The target was the HTH OST-type domain of bovine meiosis regulator and mRNA stability factor 1. The site modelled for its binder, an antibody Fv, combined a short stretch of helix, neighbouring strands and a loop rich in histidine and glycine.

Target sequence: SLYLFAKNVRSLLHTYHYQQLFLHEFSMAYSKYVGETLQPKTYGFSSVEELLGAIPQVVWIKGHGHKRIVVLKND

Starting Fv: VH: QVQLQQWGAGLLKPSETLSLTCAVYGGSFSSHYWSWIRQPPGKGLEWIGEIFHTEITNYNPSLKSRVTMSVDTSKNQFSLKVSSVTAADTAVYFCARFDSNIQALDVWGKGTTVTVSS VL: QSVLTQPPSASGTPGQRVSISCSGSSSIIEDSDVWWYQQLPGTAPKLLIFDNDKRPSGVPDRFSGSKSGTSASLAISGLRSEDEADYYCAADDDDDNPVVFGTGTKVTVL

Predicted starting complex, target first:
């Protein structure tokens, strides 16, 4: 579910020193962290960025194009 | 404090390959993109391309056919090659960091003058 | 290809305010964030403004950036002799051209 995805994303980003990573790295990093391939279609989205846009309480995306980063929001 | 030091051959003949290297000190190599920019004498700045530590690259379409960039992660270095040079490639070449946090080219090398003889 | 056009020159006397425009075709300025760079003679460019109007640490607040529609502007207030330099805007055009530099403006302090 989207709730479990959001929880896993928060946990993943806490493992990073600056609590962020490039958007283009996200799918591989998440898949490695949870142990299964991230498939946005299973959550009803066509892309990773659309899926991440569905949890704005947890992350936001900063920057433009291929150098965008996924940033953990403050609690 | 991040510093970039760059080097390479400064005088080339037409048809040779330009080869420049930039070393990164005092910062994270894996957290940012690394760029090359050039400036012909008396002219403006032209972005050449960028590279990530995993060798993901993006090149200026006008130069893409002649440009190759590479990294050596064990030395925190990235390099530029421009093949088949002509007088039009005469310029000062800068390496620079694209900082992921502020999303900008924020740290630049001092430049390397490359002259292609006639 | 998108082009960022700047006036070739601008001038002022010490203490005056100088503004430099940067304009692009249709959407480049409107849809992206604008950077400004200062290049003193014989040196590498230095980042003055990022994200349209933000200053990195160490850049005096007499340098300010703004953006409206398809145009961006750099303003230098309290002009000083050390501000005599070339100034470039830059913007992200698309994935293939993530850094497009403007044509450059030489600022002269009279």
């Amino acid at each position: 579910s989207l709730y479990l995805f959001a929880k896993n994303v928060r946990s993943l980003l806490h493992t990073y020193h600056y609590q962020q990573l490039f958007l283009h790295e996200f799918s591989m990093a998440y898949s490695k962290y949870v142990g299964e391939t991230l498939q946005p279609k299973t959550y009803g989205f066509s892309s990773v960025e659309e899926l991440l846009g569905a949890i704005p309480q947890v992350v936001w995306i900063k920057g433009h194009g291929h150098k965008r980063i996924v940033v953990l929001k403050n609690d | 404090q991040v510093q970039l030091q760059q080097w390479g051959a400064g005088l080339l003949k037409p048809s040779e390959t330009l080869s420049l290297t930039c070393a990164v000190y005092g910062g994270s190599f894996s957290s940012h993109y690394w760029s090359w920019i050039r400036q012909p004498p008396g002219k403006g700045l032209e972005w050449i391309g960028e590279i990530f530590h995993t060798e993901i690259t993006n090149y200026n379409p006008s130069l893409k056919s002649r440009v190759t960039m590479s990294v050596d992660t064990s030395k925190n270095q990235f390099s530029l090659k421009v093949s088949s040079v002509t007088a039009a490639d005469t310029a000062v070449y800068f390496c620079a960091r694209f900082d992921s946090n502020i999303q900008a080219l924020d740290v630049w090398g001092k430049g390397t003058t490359v002259t292609v003889s006639s | 290809q998108s082009v960022l056009t700047q006036p070739p020159s601008a001038s002022g006397t010490p203490g005056q305010r100088v503004s430099i425009s940067c304009s692009g075709s249709s959407s480049i300025i409107e849809d992206s964030d604008v950077w400004w760079y200062q290049q003193l003679p014989g040196t590498a460019p230095k980042l003055l403004i990022f994200d349209n109007d933000k200053r990195p640490s160490g850049v005096p607040d007499r340098f300010s950036g703004s953006k409206s529609g398809t145009s961006a502007s750099l303003a230098i207030s309290g002009l000083r002799s050390e501000d005599e330099a070339d100034y470039y805007c830059a913007a992200d055009d698309d994935d293939d051209n993530p850094v497009v530099f403007g044509t450059g403006t030489k600022v002269t302090v009279l």

Computation alone supplied the structures and decided whether a mutation strengthened binding, weakened it or left it unchanged; nothing was measured. Numbering is sequential along each chain, with antibody residues marked VH or VL and unmarked residues belonging to the target.

At the start, VH Tyr33 lay against target Phe22, His66 and Lys67 and hydrogen-bonded to His24, while VH Phe52 covered Phe22, His24 and Glu25. VH Glu50 and VH Phe98 met Lys67, and VL Asp33 met His64. Each round mutated the template, meaning the best design up to that point.

Round 1 combined VH Glu50→Leu, VH Asn58→Leu and VL Ser32→Leu, and predicted affinity was far lower. In CDR-H2, VH Glu50 had formed a salt bridge with Lys67 and a hydrogen bond to His66, which VH Asn58 also touched; VL Ser32 had only grazed His64. The mutant could not be placed reliably. Leucine cannot replace a carboxylate's polar bonds, a plausible cause, though none of the three mutations was isolated here.

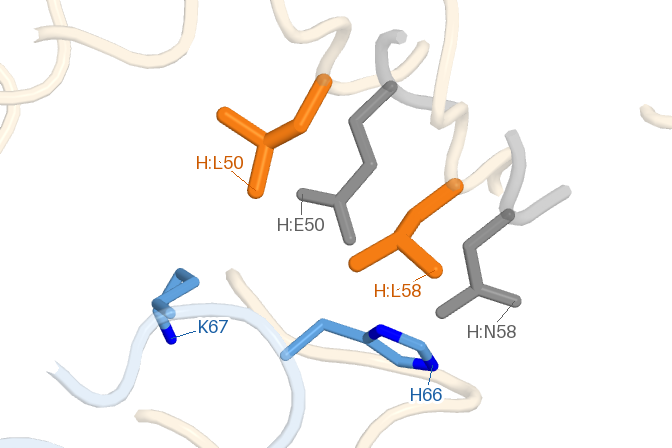
VH Glu50→Leu and VH Asn58→Leu beside His66 and Lys67, with old side chains gray, new ones orange and target residues blue. Only one of the repeated predictions is pictured each time, with dashes for its possible hydrogen bonds; only those that persist from model to model count as bonds in the text.

Round 2 introduced VL Ser32→Thr, VL Asp51→Glu and VL Asp96→Thr, and the design was predicted to bind slightly better. In CDR-L1, VL Thr32, larger by a methyl group, settled against His64. In CDR-L2, the longer VL Glu51 reached Lys62 for a salt bridge that aspartate had not made. VL position 96 had no lasting contact either way. The new contacts may have outweighed a lost hydrogen bond from VL Asp33 to His64. All three mutations entered the template.

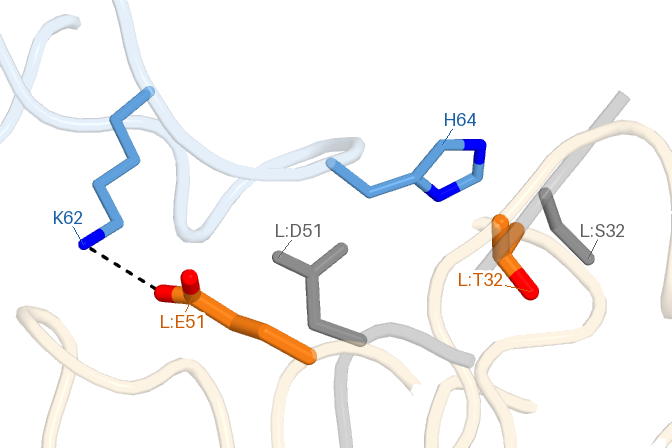
VL Ser32→Thr and VL Asp51→Glu with target Lys62 and His64.

In round 3, VH Ser31→Trp, VL Thr32→His and VL Asp95→Gln lowered predicted affinity. The CDR-H1 tryptophan reached Glu25, where serine had only brushed Phe22, and VL His32 still met His64. However, VL Gln95 in CDR-L3 lost the aspartate's hydrogen bond to the His66 backbone, and VH Ser100 parted from Ile69. The added bulk apparently did not repay such losses.

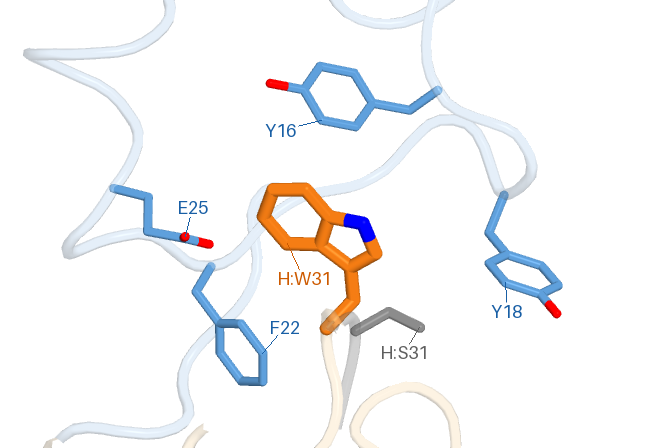
VH Ser31→Trp with target Tyr16, Tyr18, Phe22 and Glu25.

Round 4 made the single mutation VH Phe52→Tyr, and predicted affinity was slightly higher. This CDR-H2 ring stayed against Phe22, His24 and Glu25, while its new hydroxyl hydrogen-bonded to Glu25. The gain likely came from adding a polar bond without sacrificing the existing fit. VH Tyr52 was carried forward.

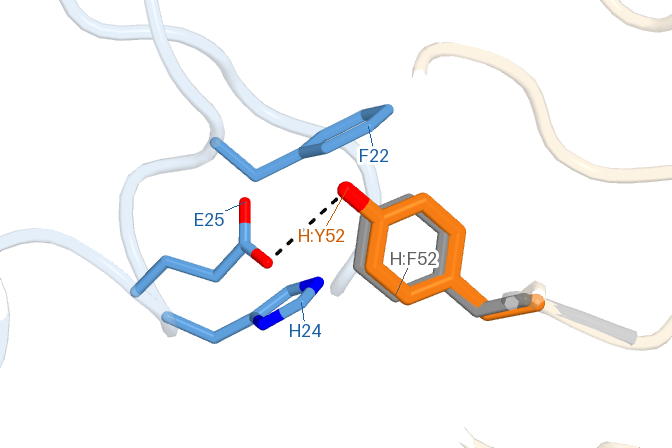
VH Phe52→Tyr with target Phe22, His24 and Glu25.

With VH His53→Asn in round 5, predicted affinity was about the same. Both side chains merely skimmed Glu25, suggesting that this CDR-H2 position lay at the rim of the interface. New contacts from VL to the target's loop brought no clear benefit, and the template was unchanged.

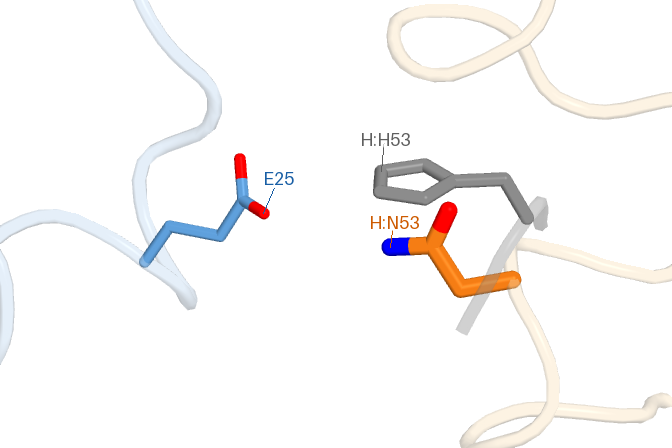
VH His53→Asn near target Glu25.

Round 6 brought VH Asn58→Tyr, VH Ser100→Asp and VH Asn101→Glu, a combination predicted to bind far worse. The original residues had touched His66, rested on Phe22 and made a backbone hydrogen bond with Lys62, respectively. No dependable arrangement emerged for the mutant. Crowding near His66 or placing charge against the nonpolar Phe22 could have been responsible.

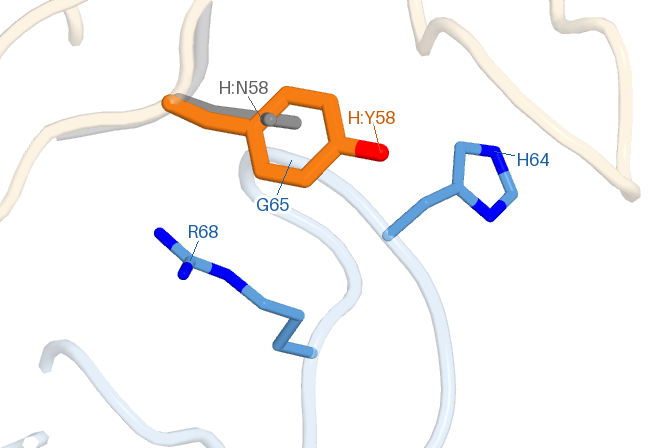
VH Asn58→Tyr with target His64, Gly65 and Arg68, the old binder overlaid on the new pose.

Round 7 tested VH His53→Lys, and predicted affinity was lower. Although lysine might seem a natural partner for Glu25, it made no stable target contact, losing even the histidine's faint one. The salt bridge from VL Glu51 to Lys62 also disappeared, perhaps through a shift of the whole Fv. A nearby opposite charge did not guarantee a pairing.

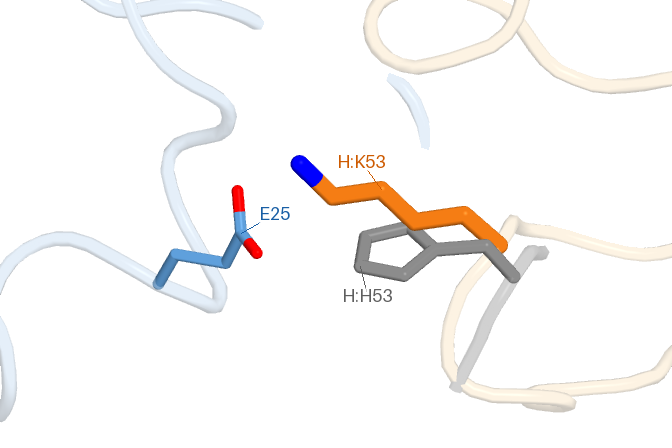
VH His53→Lys near target Glu25.

Round 8 paired VH Tyr33→Asp with VL Asp95→His, and the variant was predicted to bind far worse. It gave up the CDR-H1 tyrosine spanning Phe22, His24, His66 and Lys67, along with the aspartate bonded to the His66 backbone. Its position on the target was uncertain, but a short acid would hardly be expected to replace so broad an aromatic surface.

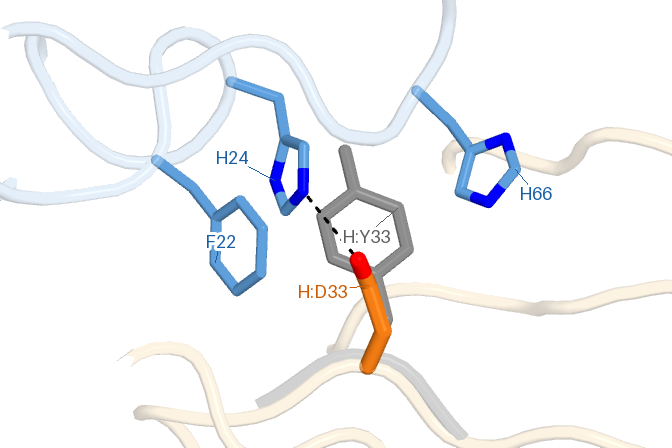
VH Tyr33→Asp with target Phe22, His24 and His66, the old binder overlaid on the new pose.

In round 9, the reversion VL Thr32→Ser probably lowered predicted affinity. Serine still lay against His64, and VH Asn101 even gained a hydrogen bond to Lys62, so the contacts did not explain the result. Threonine's methyl group may have given a slightly closer fit, and threonine stayed in the template.

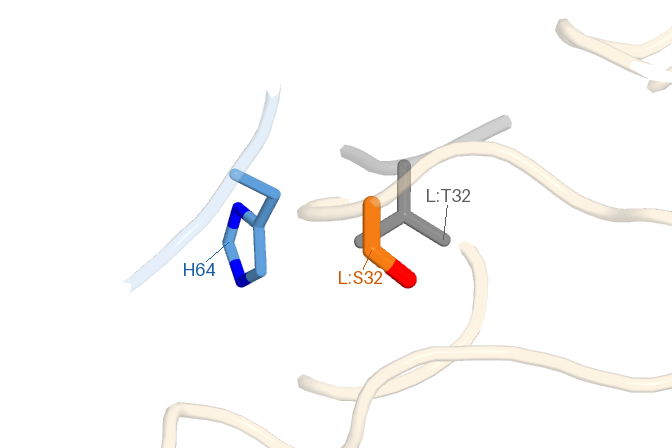
VL Thr32→Ser beside target His64.

Round 10 combined VH Tyr33→Asn and VH Phe98→Asp, and predicted affinity was far lower. Both rings, one in CDR-H1 and one in CDR-H3, had lain against Lys67, and without them no convincing complex was modelled. Lysine has a long hydrocarbon stem beneath its charge, which may explain why aromatic neighbours suited it better than these small polar ones.

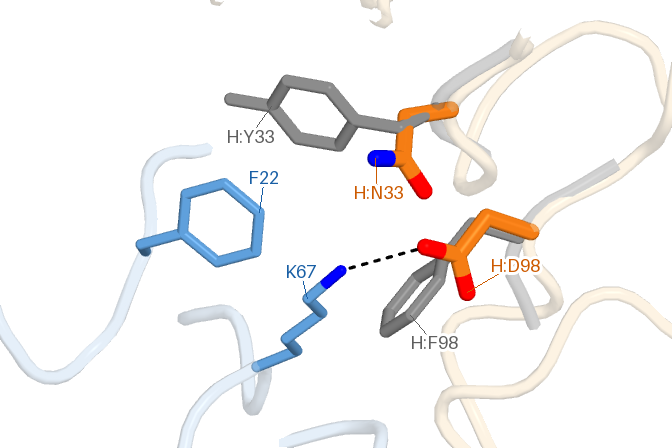
VH Tyr33→Asn and VH Phe98→Asp with target Phe22 and Lys67, the old binder overlaid on the new pose.

Tested alone in round 11, VH Asn58→Leu was predicted to bind worse. Leucine preserved the contact with His66, but VL Pro98 lost its own contact with that histidine. A branched, nonpolar side chain may have fitted this corner less well than the flat, polar amide.

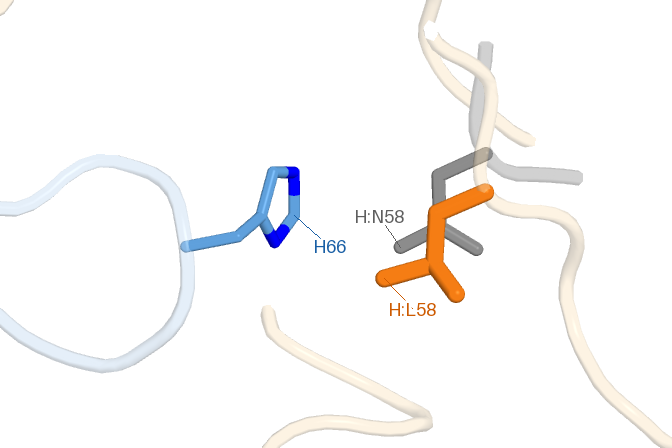
VH Asn58→Leu beside target His66.

Round 12 introduced VH Ile56→His and VH Phe98→Tyr, giving far lower predicted affinity. The CDR-H2 histidine lost isoleucine's slight touch on His24, the tyrosine stayed against Lys67, and VH Gln103 left Gly63. These modest changes did not account for so large a drop. A poorly accommodated hydroxyl was one possibility, but either mutation could have been at fault.

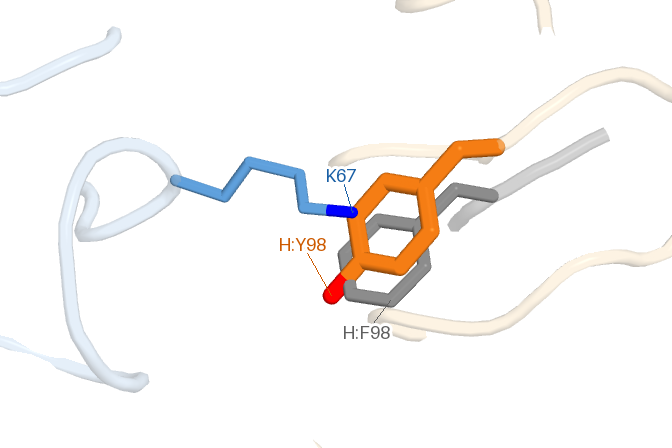
VH Phe98→Tyr beside target Lys67.

In round 13, VH Phe98→Trp and VH Gln103→Leu left predicted affinity essentially unchanged. Tryptophan maintained the Lys67 contact. The CDR-H3 glutamine had touched Gly63 and hydrogen-bonded to the backbone of His64 and Lys67, whereas leucine leaned on Lys62 and Ile69. Polar bonds seemed to have been traded for nonpolar contact, and the template stayed as it was.

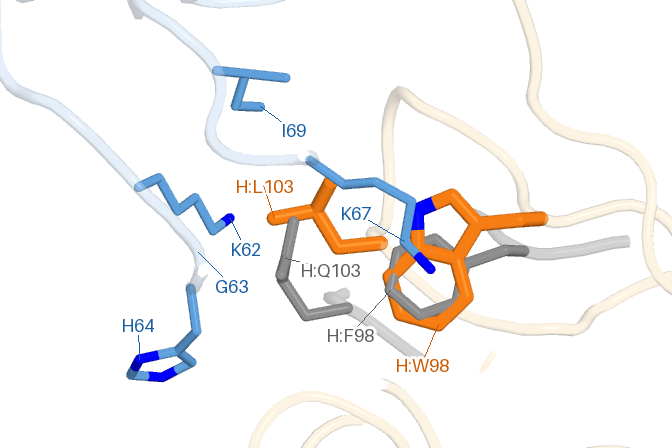
VH Gln103→Leu and VH Phe98→Trp with target Lys62, Gly63, His64, Lys67 and Ile69.

Round 14 paired VH Phe98→Trp with VL Asp95→Gly, and this design was predicted to bind worse. Tryptophan again met Lys67, but glycine had no side chain to continue the hydrogen bond to the His66 backbone. That loss, perhaps with added flexibility in CDR-L3, was the likelier cause.

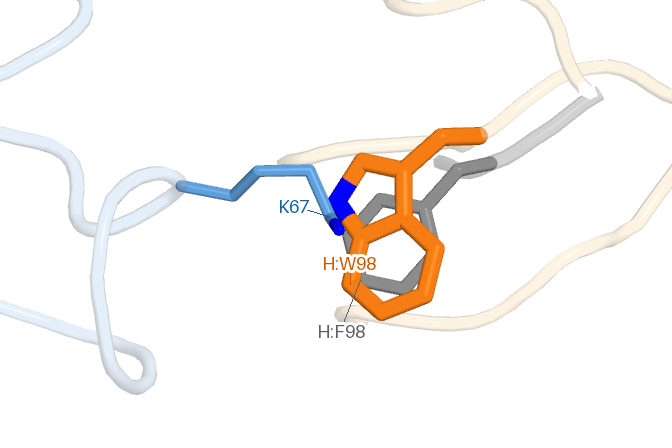
VH Phe98→Trp beside target Lys67.

Round 15 tested VH Tyr33→Phe, and predicted affinity was lower. The ring still covered Phe22, His66 and Lys67, but the hydrogen bond to His24 vanished with the hydroxyl, and VL Pro98 slipped off His66. This minimal change suggested that the position needed tyrosine's polar tip as well as its ring.

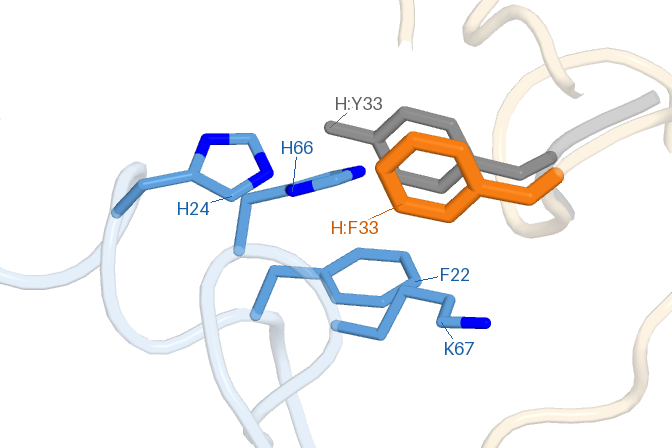
VH Tyr33→Phe with target Phe22, His24, His66 and Lys67.

With VH Asn101→Ser and VL Thr32→Ser in round 16, predicted affinity held about level. VH Ser101 in CDR-H3 kept the backbone hydrogen bond with Lys62 and added a bond to Gln20, while VL Ser32 still touched His64. The extra bond may have offset the probable cost seen in round 9. Neither mutation was kept.

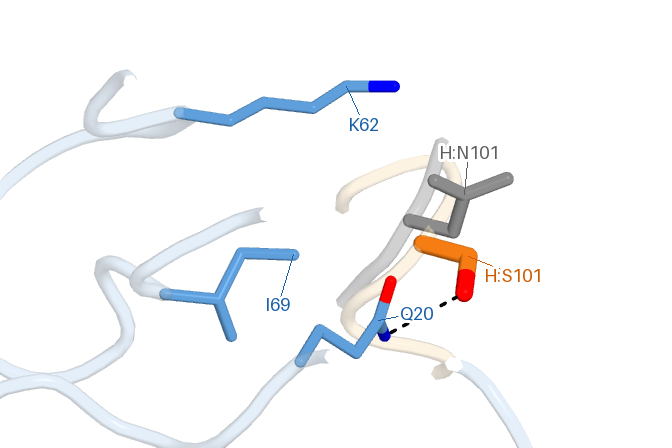
VH Asn101→Ser with target Gln20, Lys62 and Ile69.

Round 17 combined VH Asn101→Arg and VL Asp31→Arg, and the result was predicted to bind slightly better. VH Arg101 retained the backbone bond with Lys62 and laid its long side chain against Tyr18 and Gln20. In CDR-L1, VL Arg31 only grazed His64, where aspartate had made a backbone hydrogen bond. The contacts pointed to the VH change, though the two were not separated. Both joined the template.

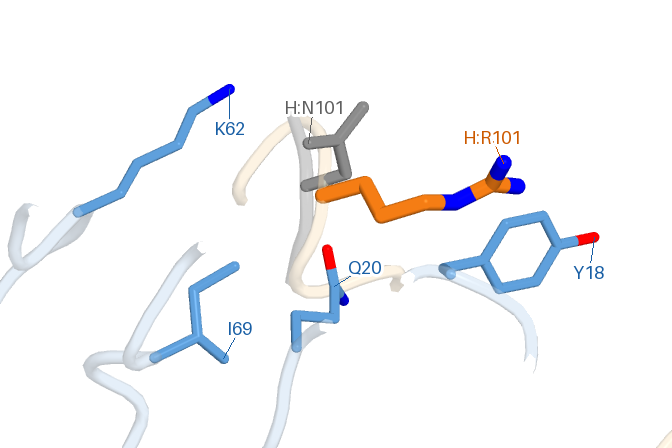
VH Asn101→Arg with target Tyr18, Gln20, Lys62 and Ile69.

In round 18, VL Asp33→Gln and VL Glu51→Tyr gave lower predicted affinity. VL position 33 had only marginal contact with His64 before and after, but the tyrosine found no lasting partner to replace the Lys62 salt bridge. VH Arg101 also lost its bond with Lys62, and VL Thr32 left His64. Removing the acid plausibly loosened this side of the interface.

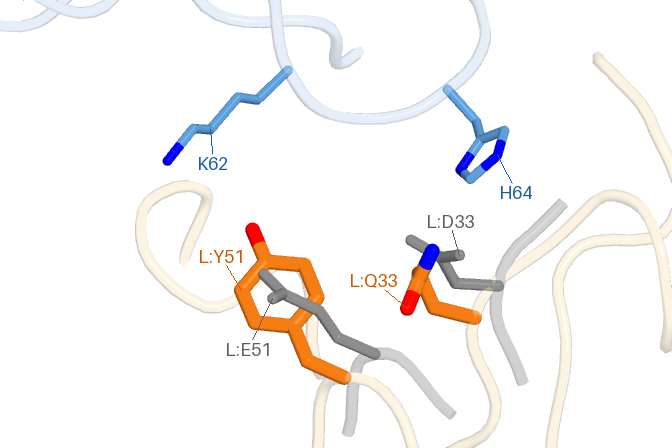
VL Asp33→Gln and VL Glu51→Tyr with target Lys62 and His64.

Round 19 tested VH Phe98→Trp by itself, and predicted affinity was slightly higher. Like phenylalanine, tryptophan lay against Lys67, and its larger ring may have covered the lysine more fully, although no new contact appeared and VH Arg101 lost touch with Gln20. In hindsight, the partner mutations of rounds 13 and 14 may have masked this benefit, though the template then was different. VH Trp98 was kept.

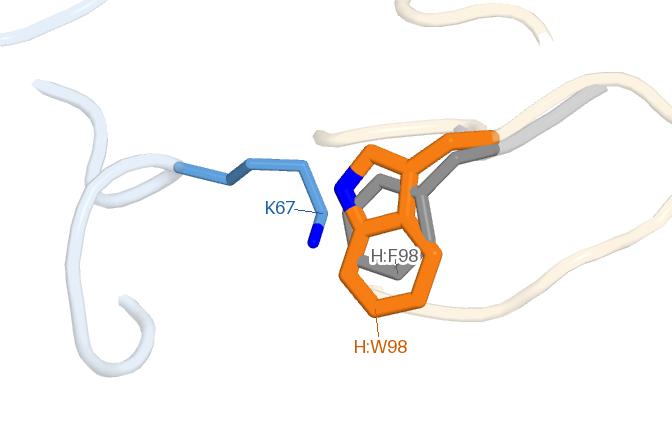
VH Phe98→Trp with target Lys67.

The round 19 design was the best overall: VH: QVQLQQWGAGLLKPSETLSLTCAVYGGSFSSHYWSWIRQPPGKGLEWIGEIYHTEITNYNPSLKSRVTMSVDTSKNQFSLKVSSVTAADTAVYFCARWDSRIQALDVWGKGTTVTVSS VL: QSVLTQPPSASGTPGQRVSISCSGSSSIIERTDVWWYQQLPGTAPKLLIFENDKRPSGVPDRFSGSKSGTSASLAISGLRSEDEADYYCAADDDDTNPVVFGTGTKVTVL

It carried VH Phe52→Tyr, Phe98→Trp and Asn101→Arg, together with VL Asp31→Arg, Ser32→Thr, Asp51→Glu and Asp96→Thr. Although each accepted step was slight, it was predicted to bind far better than the starting Fv, with moderate confidence in the modelled interface.

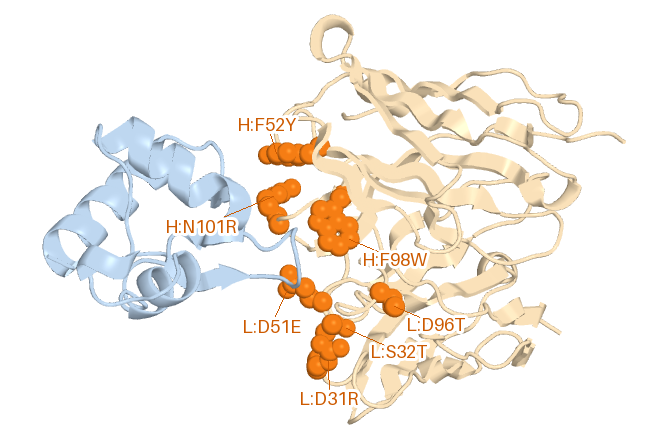
The whole final complex, with the target pale blue, the binder pale orange and side chains that differ from the start as orange spheres.

For this target, the predictions favored an aromatic core with well-placed polar groups. Tyrosine suited VH position 33, spanning Phe22, His66 and Lys67 while bonding to His24, and VH position 52, where it bonded to Glu25. Around Lys67 they favored tryptophan at VH position 98 alongside the salt bridge from VH Glu50. Further out, the preferred designs had VL Glu51 reaching Lys62, VL Thr32 against His64, VH Asn58 and VL Pro98 beside His66, and VH Arg101 along Tyr18. They also kept the small VH Ser100 by Phe22 and Ile69, and VH Gln103 bonded to the Lys67 backbone.

The predictions disfavored phenylalanine at VH position 33, lysine at VH position 53 and leucine at VH position 58. With less certainty about individual causes, they also disfavored combinations that put small polar residues in place of the core rings, brought acids to VH positions 100 and 101, paired VH His56 with VH Tyr98, or removed the acid at VH Glu50, VL Glu51 or VL Asp95. What they mostly favored was a modest extension of a side chain that kept its existing chemistry and contacts.